User: What surface of the bacterial control protein C.MunI does this minibinder cover? These are the sequences.

Target: MNDIKIRFGNKLKKLRKEKTDLSQESFAAQIDLDRTYYSSIENGKRNVSLVNLEKISAGLGITLSELFSDIEKE

Starting binder: SKKLKRFVRYLYLLILLEFENADDLAEEFYDKAMEIAEKSGDGDEEAIAEIKKIYREYWVKAAEKDNPESEDPEETADEAIALAKRAASQ

Here is the predicted structure of the unmutated complex.
């Protein structure tokens, strides 16, 4: 029921498609995350550790500020 | 101050993303910390220190509630603070 996780997951999916041409499975593999774990994050079903936030931003080639922008509102 | 408010918003986001059952704790943190940020200017060292102190308390509570086997919740709280500070400076 935490809609922040849903909003983060939706933005993450959008960014993955915009910044890469990779599927969820291929992107997760590239940044050394379990594909089921990553899929759960994009679907808003799982919390995200600090280490994995860093891996995600690096894999997308964006800053943490860019990763977090506008989530609280949309 | 705008930068301090961004810092508080990122701290709020991190505790919600990290823990399953942190909604009430995160809201309490946010209310207290945002009040401080609203009244303070950029670089107000006392305001920054107070926000960090409050955040550590809420982070530890959330961590212990969500994972009783957490080894060092204060260390991960400090990691979250450092991450939020870096993000707020970007």
């Amino acid at each position: 029921m935490n809609d922040i996780k849903i909003r983060f997951g939706n933005k993450l999916k959008k960014l993955r498609k915009e910044k890469t041409d990779l599927s969820q499975e291929s992107f997760a593999a590239q940044i050394d995350l379990d594909r089921t774990y990553y899929s759960s994050i994009e679907n808003g079903k799982r919390n995200v550790s600090l280490v994995n936030l860093e891996k995600i931003s690096a894999g997308l080639g964006i800053t943490l500020s860019e990763l977090f922008s506008d989530i609280e509102k949309e | 101050s705008k930068k301090l408010k961004r810092f508080v918003r990122y701290l709020y986001l991190l505790i919600l993303l990290e823990f399953e059952n942190a909604d009430d704790l995160a809201e309490e943190f946010y209310d207290k910390a945002m009040e401080i940020a609203e009244k303070s200017g950029d670089g107000d060292e006392e305001a920054i220190a107070e926000i960090k102190k409050i955040y550590r308390e809420y982070w530890v509570k959330a961590a212990e509630k969500d994972n009783p086997e957490s080894e060092d919740p204060e260390e991960t709280a400090d990691e979250a603070i450092a991450l939020a500070k870096r993000a707020a400076s970007q």

Expert: It covers a hydrophobic patch formed by the target's I4, F8, L50, L53, L64, F68 and I71, edged by polar residues such as N47, E54, S65 and E72. The binder's first helix lays Y10, L13, L14, L16 and L17 on it, and its fourth helix adds A80, L83 and A87. All structures and outcomes here come from a structural model, so they are plausible predictions that no experiment has checked.

User: What happens if the binder takes L14F, A80V and A87F?

Expert: The modelled interface deteriorates sharply, and the binder has no reliable placement. Originally, L14 touches the target's F68, A80 its L50, and A87 its L64 and F68. Enlarging all three may crowd the interface, though no single mutation can be blamed.

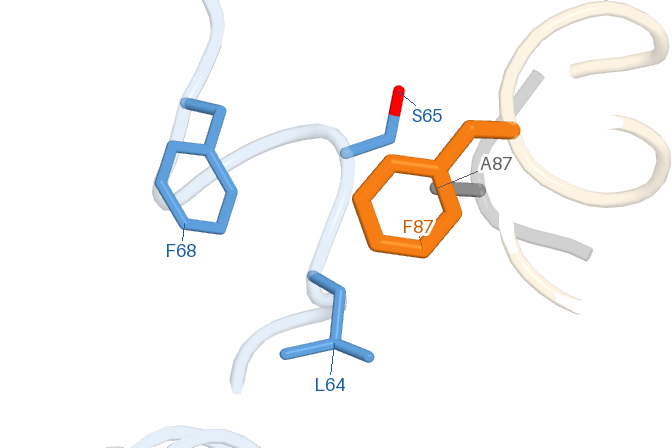
A87F beside the target's L64, S65 and F68, with the old side chain gray, the new one orange and target residues blue. Throughout, dashed lines are the polar contacts of just the one model drawn; the text goes by what most predictions agree on, which may be fewer bonds.

User: What about L13I alone?

Expert: The modelled interaction is essentially unchanged. In the first helix, isoleucine keeps leucine's contacts with the target's F68 and I71 but trades I4 for E72. The binder's Y10 gains a hydrogen bond to E72, while its R6 loses one to the target's S65, and its L83 and A87 leave F68. These shifts may cancel, and the starting design stays.

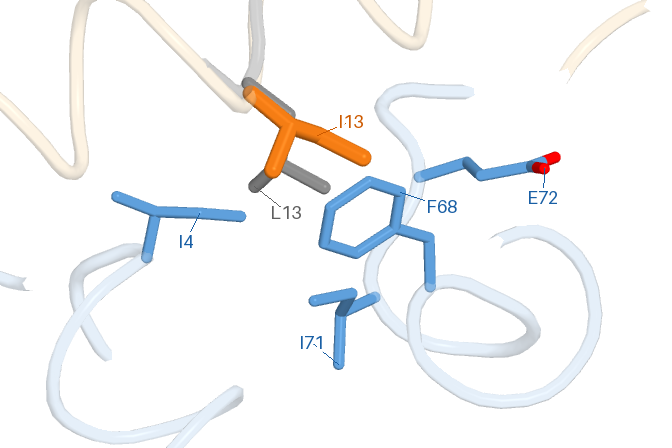
L13I with the target's I4, F68, I71 and E72.

User: And L17I with R86K and A87M?

Expert: This mutant is expected to be a weaker binder. L17 rests on the target's F8 and L53 and forms a backbone hydrogen bond with V48. Isoleucine keeps these and adds packing against V48 and F68, while M87 retains alanine's partners. However, K86 loses arginine's salt bridge to the target's E54, and the binder's Y10 and L14 slip off F68. Either loss could outweigh the new packing.

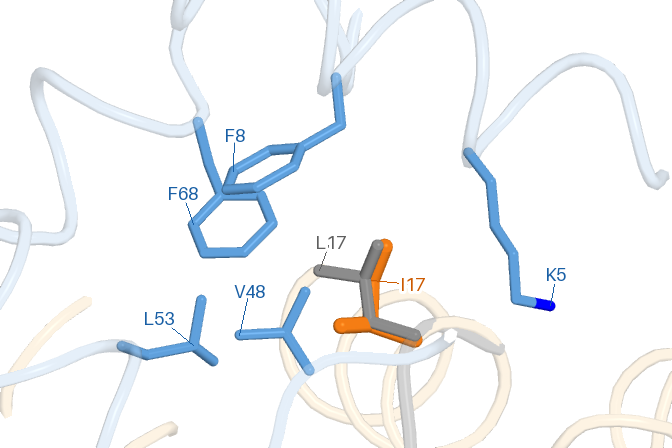
L17I among the target's K5, F8, V48, L53 and F68.

User: How do L13M and L14F fare together?

Expert: They are expected to hurt. M13 adds the target's E72 to leucine's contacts, and F14 reaches beyond F68 to L50 and L53. Meanwhile, the binder's L17 moves from L53 to F68, and its L16 loses a backbone hydrogen bond to the target's K5. The larger side chains may displace useful neighbours.

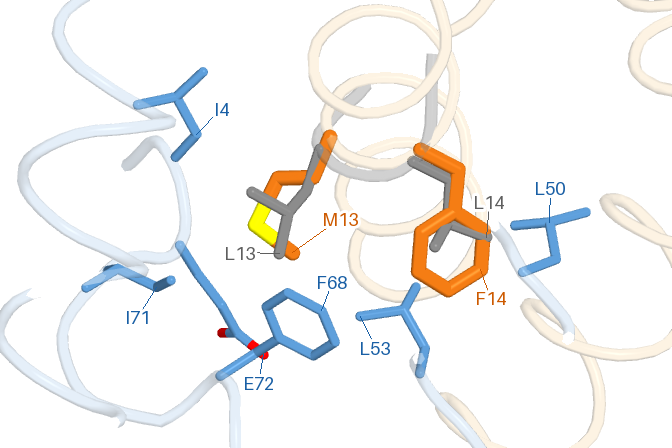
L13M and L14F with the target's I4, L50, L53, F68, I71 and E72.

User: What do R9N and L17A do?

Expert: The modelled interaction gets much weaker, leaving no dependable pose. The binder's R9 originally lies against the target's E72, and asparagine is shorter and uncharged. Alanine probably cannot fill leucine's place against the target's F8 and L53, but the two effects cannot be separated.

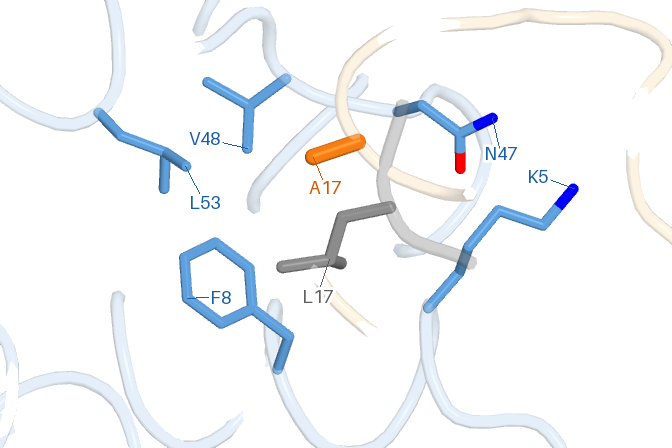
L17A near the target's K5, F8, N47, V48 and L53.

User: Suppose the pair is R9H and L17T.

Expert: That is expected to hurt badly, and the new contacts cannot be read because the placement is uncertain. Histidine shortens the side chain by the target's E72. Threonine brings a smaller, polar group to the greasy surface of its F8 and L53, a plausible source of trouble.

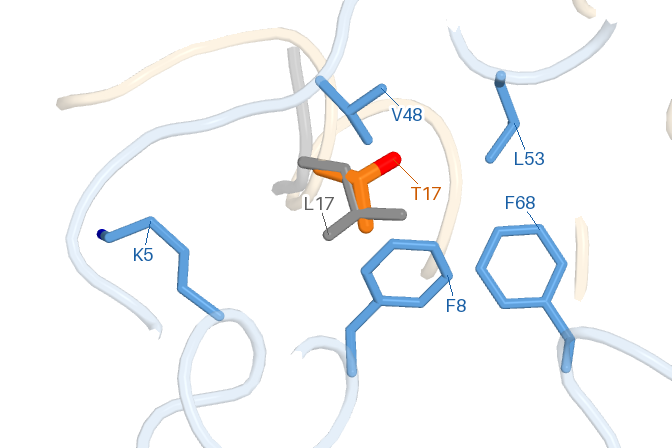
L17T with the target's K5, F8, V48, L53 and F68.

User: What about Y10L with L17E?

Expert: A far weaker binder is expected, again without a trustworthy pose. Leucine lacks the hydroxyl and ring with which the binder's Y10 meets the target's S65 and F68. Glutamate would put a charge against its F8 and L53, where shedding water is costly. Both could contribute.

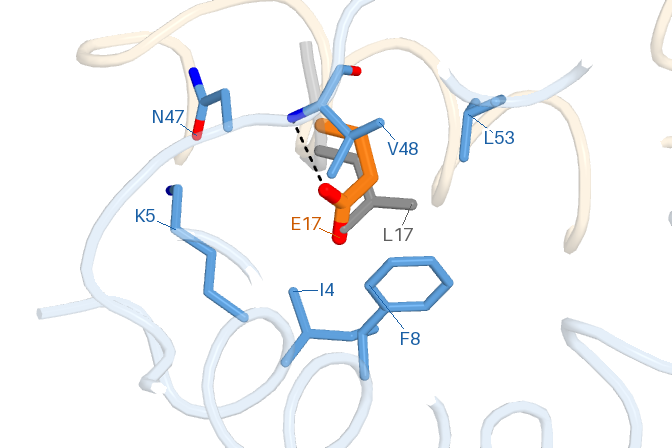
L17E beside the target's I4, K5, F8, N47, V48 and L53.

User: And L17V, R86K and A87I?

Expert: The modelled interface deteriorates greatly. V17 keeps the backbone bond to the target's V48 and touches L53, but no longer reaches F8. K86 again lacks the salt bridge to E54. Although I87 adds the target's S65, the binder's A80 leaves L50 and its L83 leaves F68. The packing seems to suffer on both helices, and the starting design is still the best design so far.

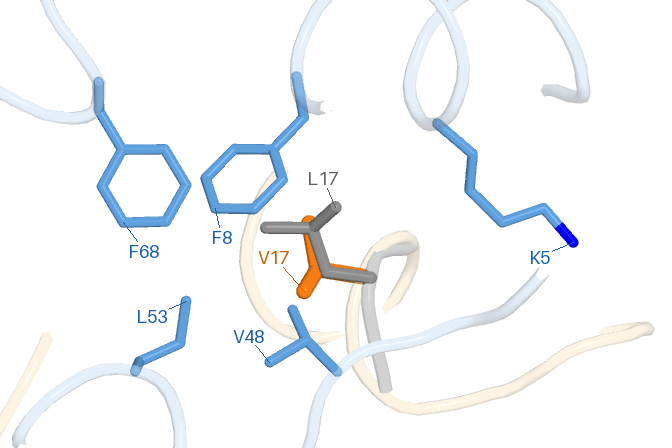
L17V with the target's K5, F8, V48, L53 and F68.

User: What does E20S do?

Expert: It is expected to help, and this mutant becomes the best design so far. In the loop after the binder's first helix, E20 only grazes the target's K5 and N47, whereas serine hydrogen-bonds to N47. A short polar side chain probably suits this rim because it can reach its partner with little loss of flexibility.

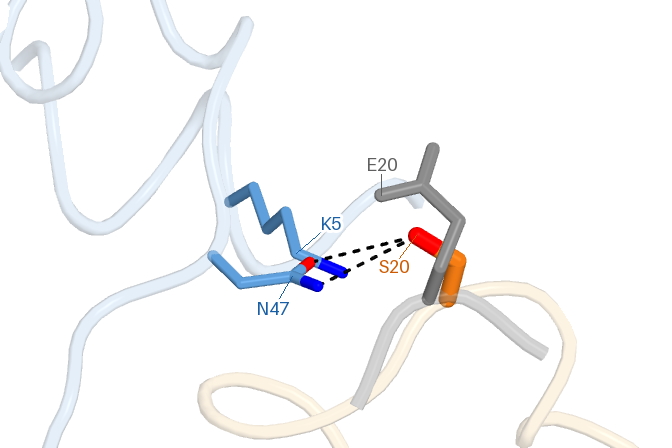
E20S near the target's K5 and N47.

User: What if E18Q and E79Q are added to that?

Expert: The modelled interface improves, so both are carried forward with S20. The contacts do not explain the gain. Q18, ending the first helix, keeps the backbone bond to the target's N47, and Q79, in the fourth, still only brushes its L50. The binder's L17 even loses the target's L53. Removing negative charge near a hydrophobic patch might help, but neither mutation appears alone.

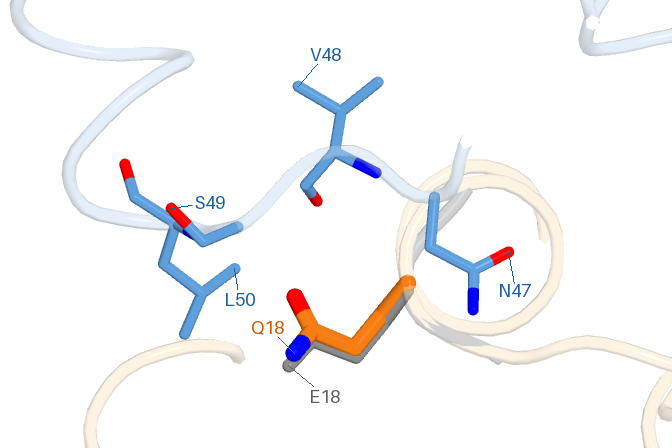
E18Q alongside the target's N47, V48, S49 and L50.

User: How about P68I and L83A?

Expert: The modelled interaction gets weaker. The binder's position 68 lies in a loop and makes no lasting target contact with either residue. Its L83 spans the target's L50, E54, L64 and F68, while alanine reaches only L50. The binder's W59 and A80 also leave L50. Lost packing is the likely cause, though replacing proline could affect the fold.

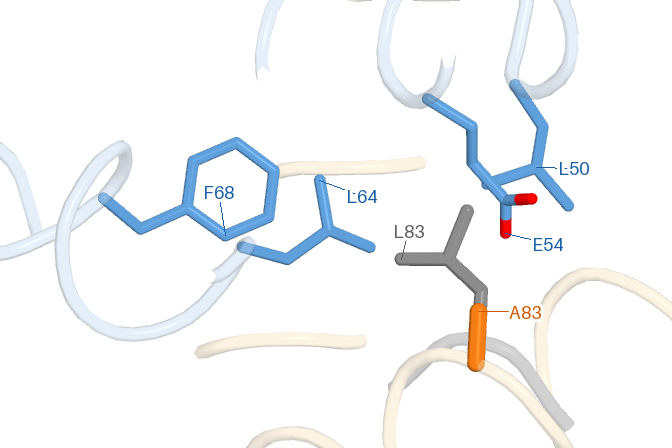
L83A facing the target's L50, E54, L64 and F68.

User: Does Y30L change anything?

Expert: It is expected to make little difference and is not kept. In the binder's second helix, Y30 leans on the target's K73, and leucine makes no stable contact. That peripheral touch appears dispensable.

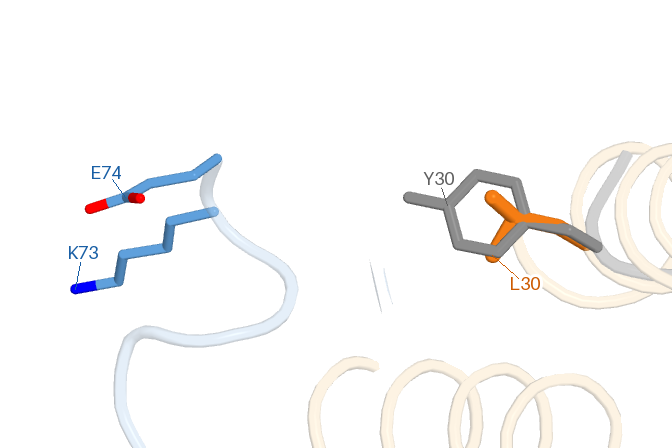
Y30L near the target's K73 and E74.

User: What does L13I do on the best design so far?

Expert: The modelled interface holds about level, so leucine stays. Both side chains touch the target's F68 and I71. The binder's L17 regains L53, while its L83 and A87 lose F68. Position 13 seems to accept either of these similarly sized hydrophobic residues.

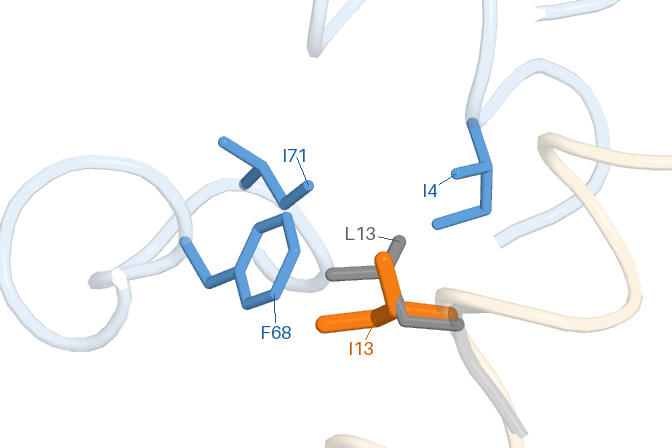
L13I with the target's I4, F68 and I71.

User: And R9H, L14I and S89N together?

Expert: This mutant is expected to be a stronger binder and becomes the best design so far. R9 lies against the target's E72 and bonds to the backbone of K73, whereas H9 hydrogen-bonds to E72. I14 keeps the target's F68 but gives up L50, and position 89, in the fourth helix, has no lasting contact before or after. The histidine bond may contribute, but the credit belongs to the set. Its presence here suggests that L17T was the main problem in the earlier R9H pair.

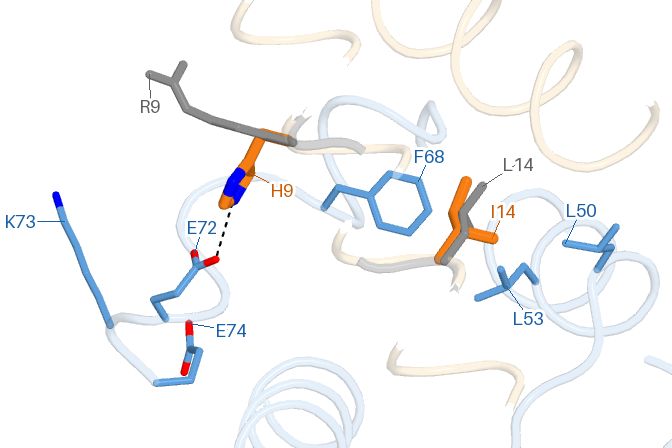
L14I and R9H with the target's L50, L53, F68, E72, K73 and E74.

User: What about Q90L?

Expert: The modelled interaction stays about as strong, and glutamine is retained. At the binder's tip, Q90 touches the target's T63 and hydrogen-bonds to the backbone of L64 and S65. Leucine loses all of this, while the binder's H9 shifts its bond to the backbone of the target's I71. Bonds from a mobile chain end may be worth little.

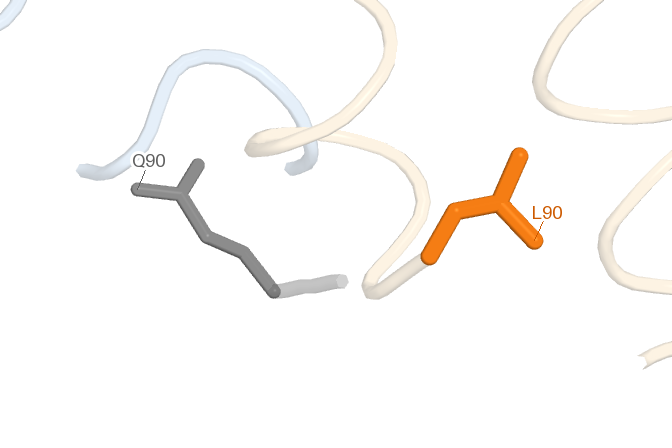
Q90L, with the old binder laid onto the new pose and no target residue close enough to draw.

User: How do Y10K, L13H and S20T fare?

Expert: They are expected to hurt severely. K10 still touches the target's F68 but loses tyrosine's hydrogen bond to S65. H13 keeps the target's I4 and swaps F68 for I71, while T20 preserves the bond to N47. Placing charged and polar groups on the hydrophobic patch is the likeliest explanation.

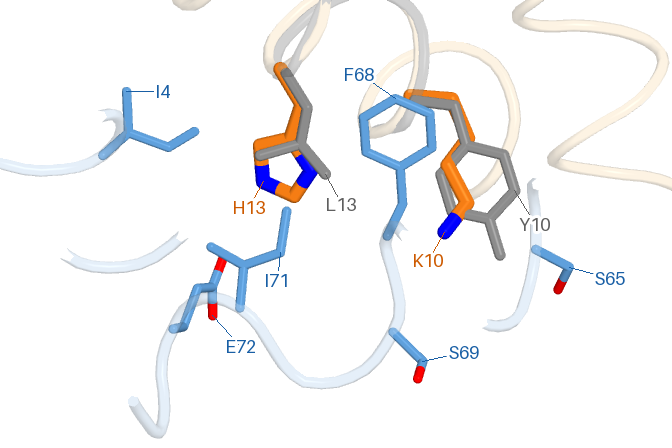
L13H and Y10K with the target's I4, S65, F68, S69, I71 and E72.

User: And Y10M with I14Y?

Expert: The modelled interface deteriorates by a wide margin. M10 stays on the target's F68 without the bond to S65. Y14 extends from F68 to L50 and L53, but the binder's L83 leaves F68 and its A87 leaves L64. As with phenylalanine, a ring at 14 may crowd its neighbours, though losing Y10 could matter as much.

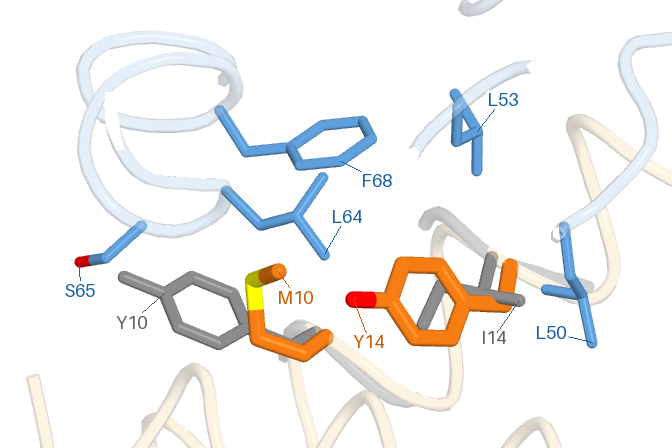
I14Y and Y10M with the target's L50, L53, L64, S65 and F68.

User: Which design comes out best overall?

Expert: The one carrying R9H, L14I, E18Q, E20S, E79Q and S89N. It has a confidently modelled interface and is expected to be a much stronger binder than the start.

Final binder: SKKLKRFVHYLYLIILLQFSNADDLAEEFYDKAMEIAEKSGDGDEEAIAEIKKIYREYWVKAAEKDNPESEDPEETADQAIALAKRAANQ

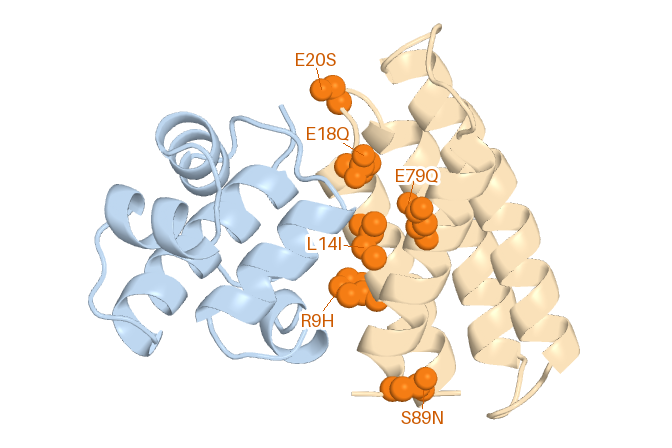
The whole final complex, with the target pale blue, the binder pale orange and side chains that differ from the start as orange spheres.

User: What does this target want from a binder?

Expert: The predictions favor medium-sized aliphatic side chains on its hydrophobic patch. That means binder L17 against the target's I4 and F8, leucine or isoleucine at 13 and 14 against its F68, and L83 across its L50, L64 and F68, with small alanines at 80 and 87.

Around the rim, they favor binder Y10 bonding to the target's S65, R86 pairing with E54, S20 bonding to N47 and H9 bonding to E72, along with neutral glutamines at 18 and 79. The binder's positions 30 and 90 appear more forgiving.

They disfavor smaller or polar residues at 17, shrinking 83, replacing Y10 or R86, polar groups at 13, aromatic rings at 14 and extra bulk at 80 or 87. These warnings all come from combined mutations, so each is less certain for its position alone.